Scientist: The target is a bacterial transcriptional regulator of the GntR family, possibly just one domain of it. Its binding site is mostly helical, and the binder is a 74-residue minibinder.

The target sequence is: MEKLKLDIVTGKYLPGDKLPSVRDLANEASVNPNTMQRAFSELEREGLVYTQRTNGRFITEDTDLIDLLKQKMAFDSISQFLKSMQQLGFSGEETLQMLREALKEETA

The starting design is: SSKERLERSIKDLKKLIKFLKKQLKQSKKRLKEKGGKMSESSKKLLIEVIEELEKIIKILEAILKSLEKKRKSQ

The two are predicted to dock like this:
Amino acid sequence: MEKLKLDIVTGKYLPGDKLPSVRDLANEASVNPNTMQRAFSELEREGLVYTQRTNGRFITEDTDLIDLLKQKMAFDSISQFLKSMQQLGFSGEETLQMLREALKEETA
Amino acid sequence: SSKERLERSIKDLKKLIKFLKKQLKQSKKRLKEKGGKMSESSKKLLIEVIEELEKIIKILEAILKSLEKKRKSQ
Repeated sequence: MEKLKLDIVTGKYLPGDKLPSVRDLANEASVNPNTMQRAFSELEREGLVYTQRTNGRFITEDTDLIDLLKQKMAFDSISQFLKSMQQLGFSGEETLQMLREALKEETA
Repeated sequence: SSKERLERSIKDLKKLIKFLKKQLKQSKKRLKEKGGKMSESSKKLLIEVIEELEKIIKILEAILKSLEKKRKSQ
């Protein structure tokens, strides 16, 4: 479920792309086909995929929806990070310093 | 120095909060102007984006107040 959303927002699947079959995606993700079918039904209910009868399933062409999903996923991650640091007992200053040091690691 | 690090942290945090408040303002404007024309899925996501932005800003403002209080006590 979250993997498919990530693939949509990162551009592995582009707006209007035809998706692989439920069977192929289930095999790729090492999950039961029924689990993958449930994930597709949820994605369709959320508007991220649509079904063309006899033609298969496609990524929504609503790029605004995809952009909103990307923003939500990014802000959810930031919020969860702040909550996790608080639960671990880090102060706000310590949290800022840890984040700054992590970003420096990317440029070393 | 400890004082220089504190000032840098305050400056960086103010810049981040300003950026996030701009994003929040834009998201609220979009909801107000286009909310009735949006799909249900898009409207739900936009509301969730607004809610998460508000939570993040609230936490960061509390951190900023704590750092500013520390600066005054120095």

How do they meet?

Colleague: All structures and outcomes here are computed predictions, untested by experiment. The binder's second helix lays nonpolar side chains along target Leu68, Phe75 and Leu82, while its first helix forms salt bridges with target Asp64 and Arg100. Each mutant is compared with the parent, meaning the best design so far.

Scientist: What does S9P+S39A do?

Colleague: It gives a predicted loss. In the parent, binder Ser9 hydrogen-bonds to target Arg100, and binder Ser39, in a loop, grazes target Asp62. The mutant cannot be placed reliably on the target. Proline may disrupt the first helix, but neither substitution is tested alone.

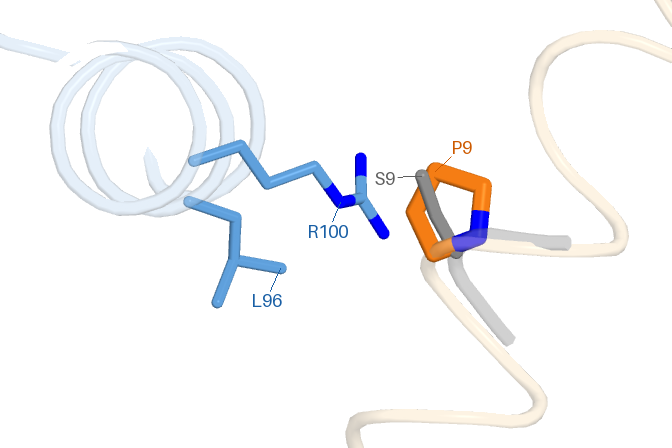
S9P near target Leu96 and Arg100, with the old side chain gray, the new one orange and target residues blue. In every panel, a dashed line is a polar contact in that particular model; a bond that most other predictions lack is treated as absent in the text.

Scientist: And D12Q+L13K, in the first helix?

Colleague: Another predicted loss. Binder Asp12 pairs with target Arg100, and binder Leu13 rests against target Leu96. The mutant's position is uncertain, so I can only infer that removing a salt bridge, putting a charge into a nonpolar contact, or both are costly.

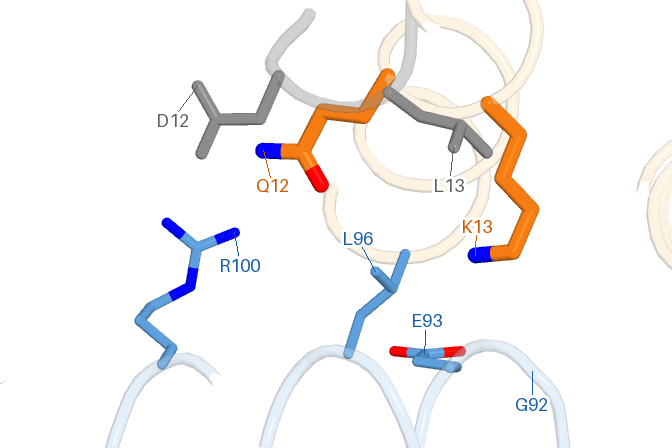
D12Q+L13K with target Gly92, Glu93, Leu96 and Arg100.

Scientist: What about S41P+S42K, at the start of the second helix?

Colleague: This is a predicted gain, and it becomes the parent. Binder Pro41 trades serine's hydrogen bond to the backbone of target Glu46 for packing against that residue. Binder Ser42 hardly reaches target Asp62, Leu65 and Leu68, whereas lysine forms a salt bridge with the aspartate and lies against both leucines. Proline also tends to suit a helix's first turn, so either substitution could help. The gain comes despite losses elsewhere, including the salt bridge from binder Glu48 to target Lys72.

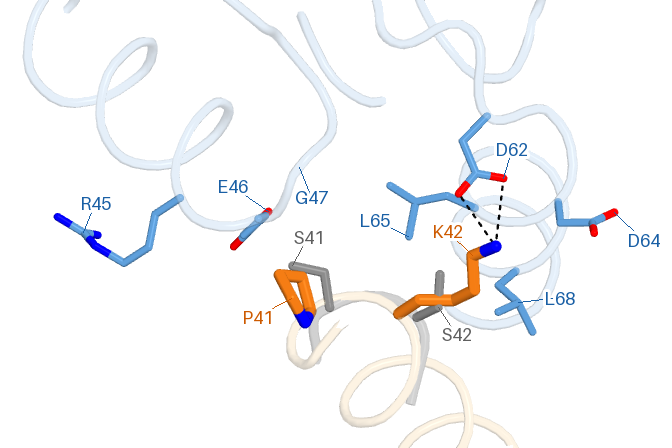
S41P+S42K with target Glu46, Asp62, Asp64, Leu65 and Leu68.

Scientist: Farther along that helix, how does I63M fare?

Colleague: It brings a predicted gain and is carried forward. Both isoleucine and methionine sit against target Gly92, so the contacts alone don't explain it. Flexible methionine may fit better over a residue with no side chain.

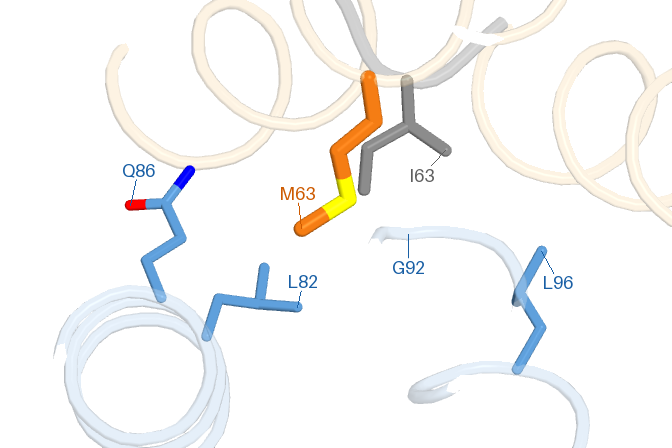
I63M among target Leu82, Gln86, Gly92 and Leu96.

Scientist: What happens with L53T, in the middle of the helix?

Colleague: A loss is predicted. Binder Thr53 meets target Phe75, just as leucine does. Its hydroxyl may be poorly suited to that nonpolar setting, and its branching near the backbone is generally unfavorable in a helix.

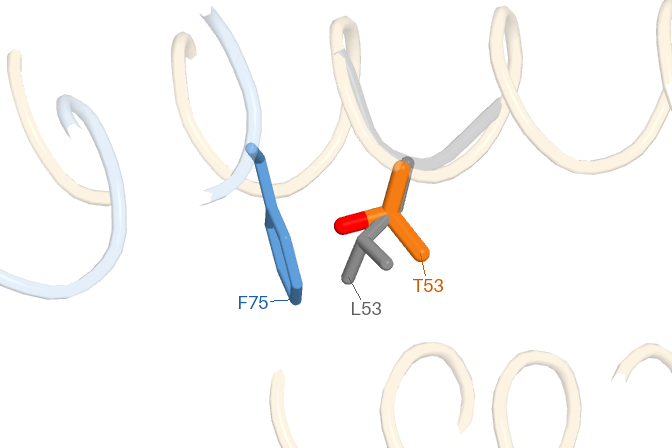
L53T beside target Phe75.

Scientist: And R8W, back in the first helix?

Colleague: That comes out as a predicted loss. Binder Arg8 lies against target Arg100 despite their like charges. Tryptophan removes the repulsion but keeps little contact, perhaps leaving a bulky ring with nowhere to settle.

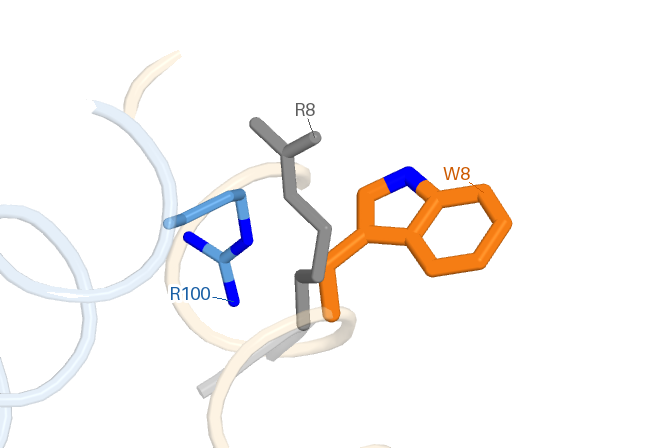
R8W beside target Arg100.

Scientist: What does L67S do, late in the second helix?

Colleague: The prediction is essentially unchanged, so the parent stays. Binder Leu67 leans on target Glu93, which serine scarcely reaches. Other contacts shift, possibly balancing out: binder Leu6 and Ser9 now meet that glutamate, for example, while binder Leu46 leaves target Leu68.

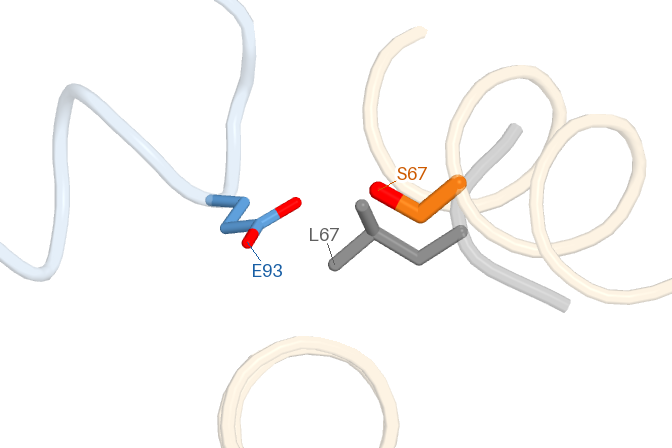
L67S beside target Glu93.

Scientist: How about V49L+L67I?

Colleague: Neither gain nor loss is predicted, and the pair is not kept. Binder Leu49 meets the same target residues as valine: Gln71, Lys72 and Phe75. Binder Ile67 only brushes target Gly92 and Glu93. New packing from binder Leu20 to target Phe75 and from binder Arg30 to target Leu68 brings no net benefit.

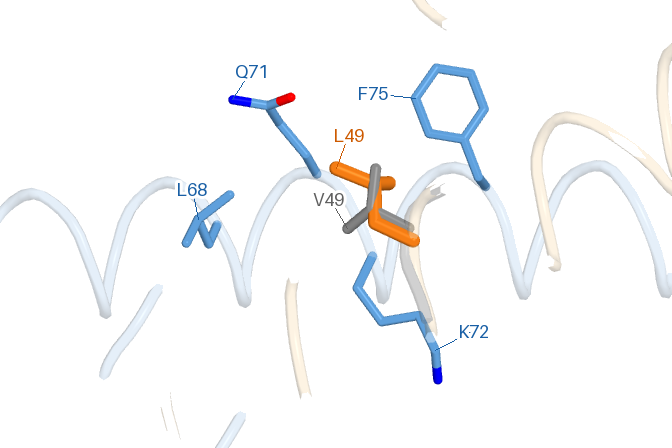
V49L among target Leu68, Gln71, Lys72 and Phe75.

Scientist: What if two glutamates change, as in E48V+E52K?

Colleague: The mutant is predicted to be about level with the parent, which stays. Binder Val48 keeps glutamate's contact with target Lys72. Binder Lys52 turns a repulsion with target Asp76 into a salt bridge, but gives up packing with target Phe75 and a hydrogen bond to target Ser79. Those effects may cancel.

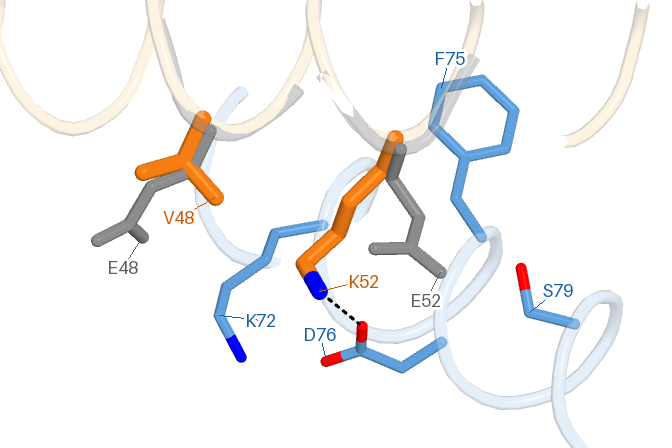
E48V+E52K with target Lys72, Phe75, Asp76 and Ser79.

Scientist: And K42E+E48L?

Colleague: Here the predicted loss is large. In the parent, binder Lys42 pairs with target Asp62, and binder Glu48 rests on target Lys72. No dependable arrangement emerges for the mutant. A glutamate facing that aspartate would plausibly be repelled, though the other substitution may contribute.

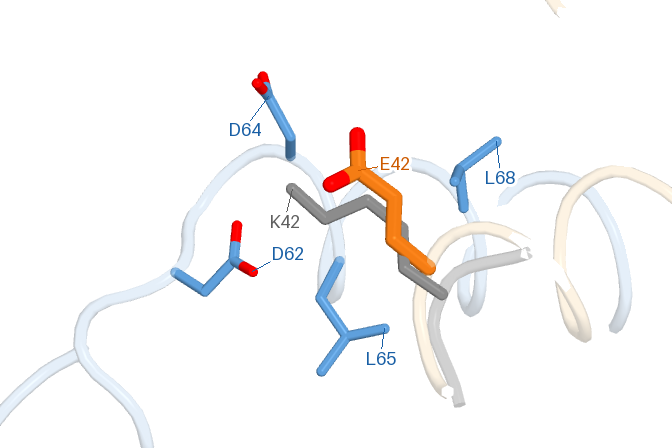
K42E with target Asp62, Asp64, Leu65 and Leu68.

Scientist: What comes of I59Q, in the second helix?

Colleague: A predicted gain makes this the new parent. Binder Gln59 retains isoleucine's contact with target Leu82 and adds a hydrogen bond to target Ser79. Glutamine seems to suit this border between nonpolar and polar surface. A backbone hydrogen bond also appears between binder Leu6 and target Glu93.

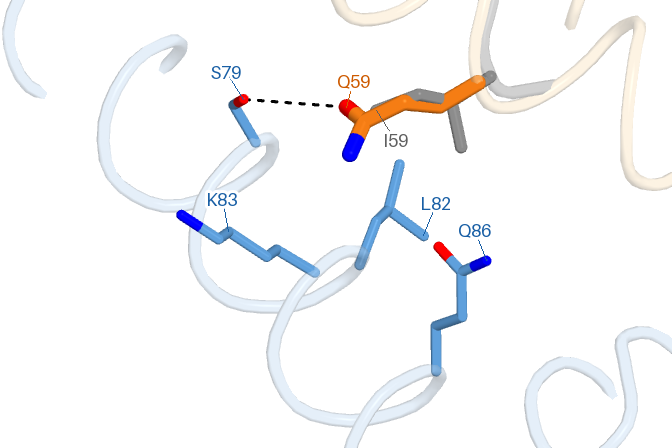
I59Q with target Ser79, Leu82, Lys83 and Gln86.

Scientist: How does P41T compare?

Colleague: It shows a predicted loss. Threonine sits against target Glu46 just as proline does, so the contacts offer no explanation. Proline's rigidity may help shape the start of the binder's second helix.

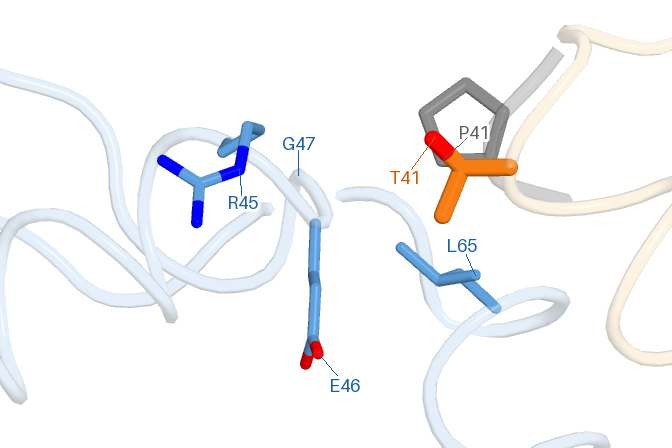
P41T near target Arg45, Glu46, Gly47 and Leu65.

Scientist: What about E48K?

Colleague: A large loss is predicted. Binder residue 48 still lies against target Lys72, but now both are positive. Repulsion is a reasonable inference, and it fits the tolerance of uncharged valine here in E48V+E52K.

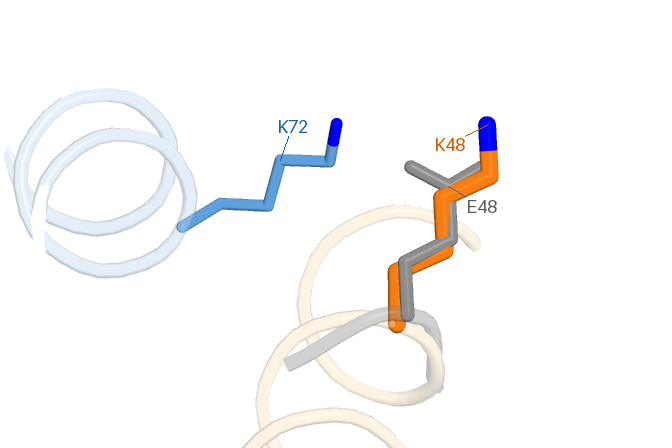
E48K beside target Lys72.

Scientist: And K42V+K55Y?

Colleague: This pair also produces a large predicted loss. Binder Val42 still meets target Leu65 and Leu68, but lacks the salt bridges that lysine makes in this parent to target Asp62 and Asp64. Binder Tyr55 settles against target Ser79 and Lys83, where lysine only skims the serine, and binder Gln59 loses its contact with target Leu82. I suspect the missing salt bridges, though the tyrosine cannot be ruled out.

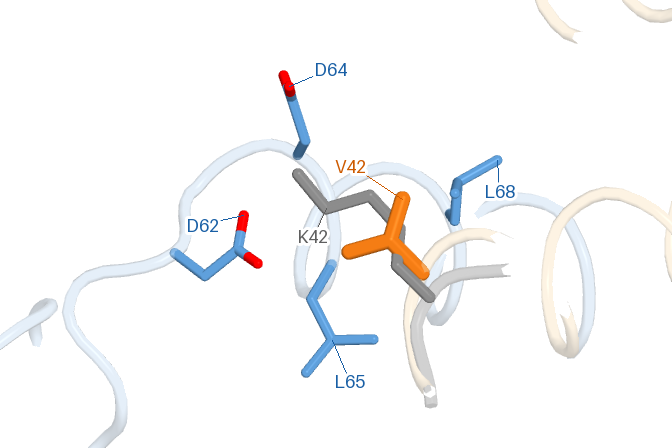
K42V with target Asp62, Asp64, Leu65 and Leu68.

Scientist: What does L53A+L67M give?

Colleague: It yields a predicted gain, and both substitutions are kept. Binder Ala53 still touches target Phe75, and unlike threonine it is nonpolar and favors a helix. Binder Met67 extends leucine's contact with target Glu93 to target Gly92 and Leu96. Binder Glu52 also stops pressing against target Asp76. Either substitution, or both, could be responsible.

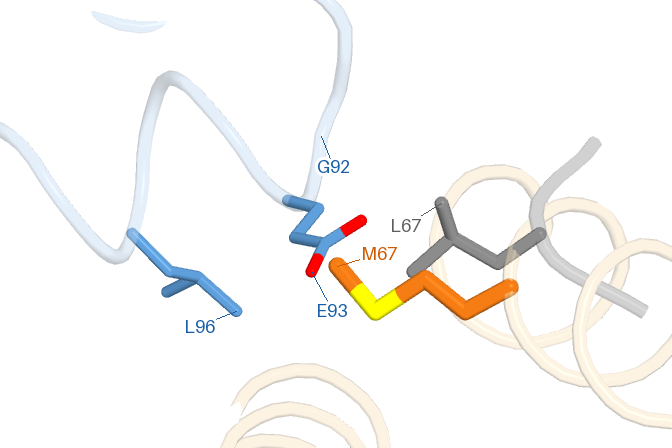
L67M with target Gly92, Glu93 and Leu96.

Scientist: How does R8Q fare?

Colleague: There is no appreciable predicted change, so arginine stays. In this parent, binder Arg8 only grazes target Arg100, and glutamine does the same. That suggests the earlier loss with tryptophan reflects its bulk or nonpolar character more than a need for arginine.

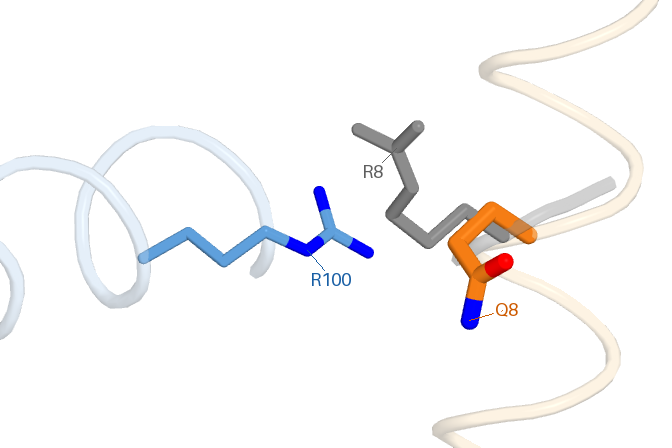
R8Q beside target Arg100.

Scientist: And R8Q+L46V?

Colleague: The result is a predicted loss. Binder Gln8 again makes little contact with target Arg100, and since R8Q alone is neutral, L46V is the likely cause. Binder Val46 still meets target Leu68, but the salt bridge from binder Arg30 to target Asp64 disappears. The shorter, branched side chain may alter how this end of the binder sits.

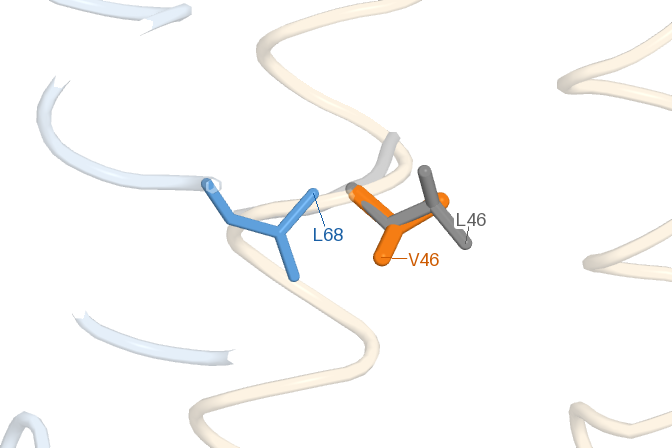
L46V beside target Leu68.

Scientist: Which design is best overall?

Colleague: The one carrying S41P+S42K+L53A+I59Q+I63M+L67M. It is a large predicted gain over the start, and its interface is modelled with confidence.

Its sequence is: SSKERLERSIKDLKKLIKFLKKQLKQSKKRLKEKGGKMSEPKKKLLIEVIEEAEKIIKQLEAMLKSMEKKRKSQ

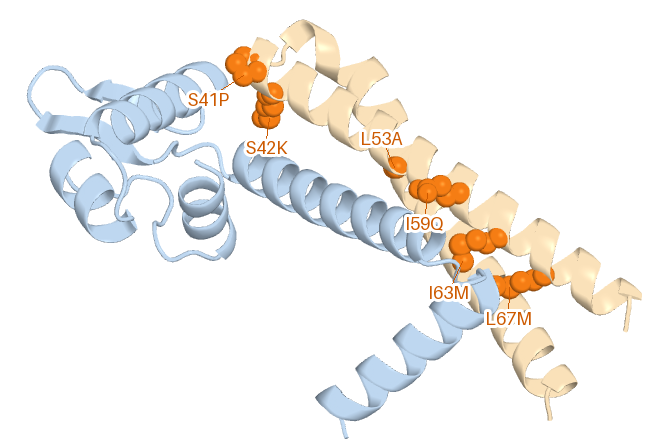
The whole final complex, with the target pale blue, the binder pale orange and side chains that differ from the start as orange spheres.

Scientist: So what does this target want from a binder?

Colleague: The predictions favor a helix with a nonpolar face and charged anchors toward its ends. Binder Leu45, Leu46, Val49, Ala53, Ile56 and Leu60 cover the target's strip from Leu68 through Phe75 to Leu82. At one end, they favor rigid Pro41 and long, positive Lys42 on the binder, the latter reaching target Asp62 and Asp64. At the other, they favor the binder's flexible Met63 over target Gly92, and its Met67 when paired with Ala53. Polar Gln59 on the binder suits the edge of the strip, although its hydrogen bond to target Ser79 is absent from the final model. Binder Asp12, Arg30 and Lys70 add salt bridges to target Arg100, Asp64 and Glu93, respectively.

On the binder, the predictions argue most strongly against a positive residue at 48 and against the pairs that replace Lys42. They also disfavor threonine at 41 or 53, tryptophan at 8 and probably valine at 46, along with the pairs that put proline into the first helix or replace its Asp12 and Leu13.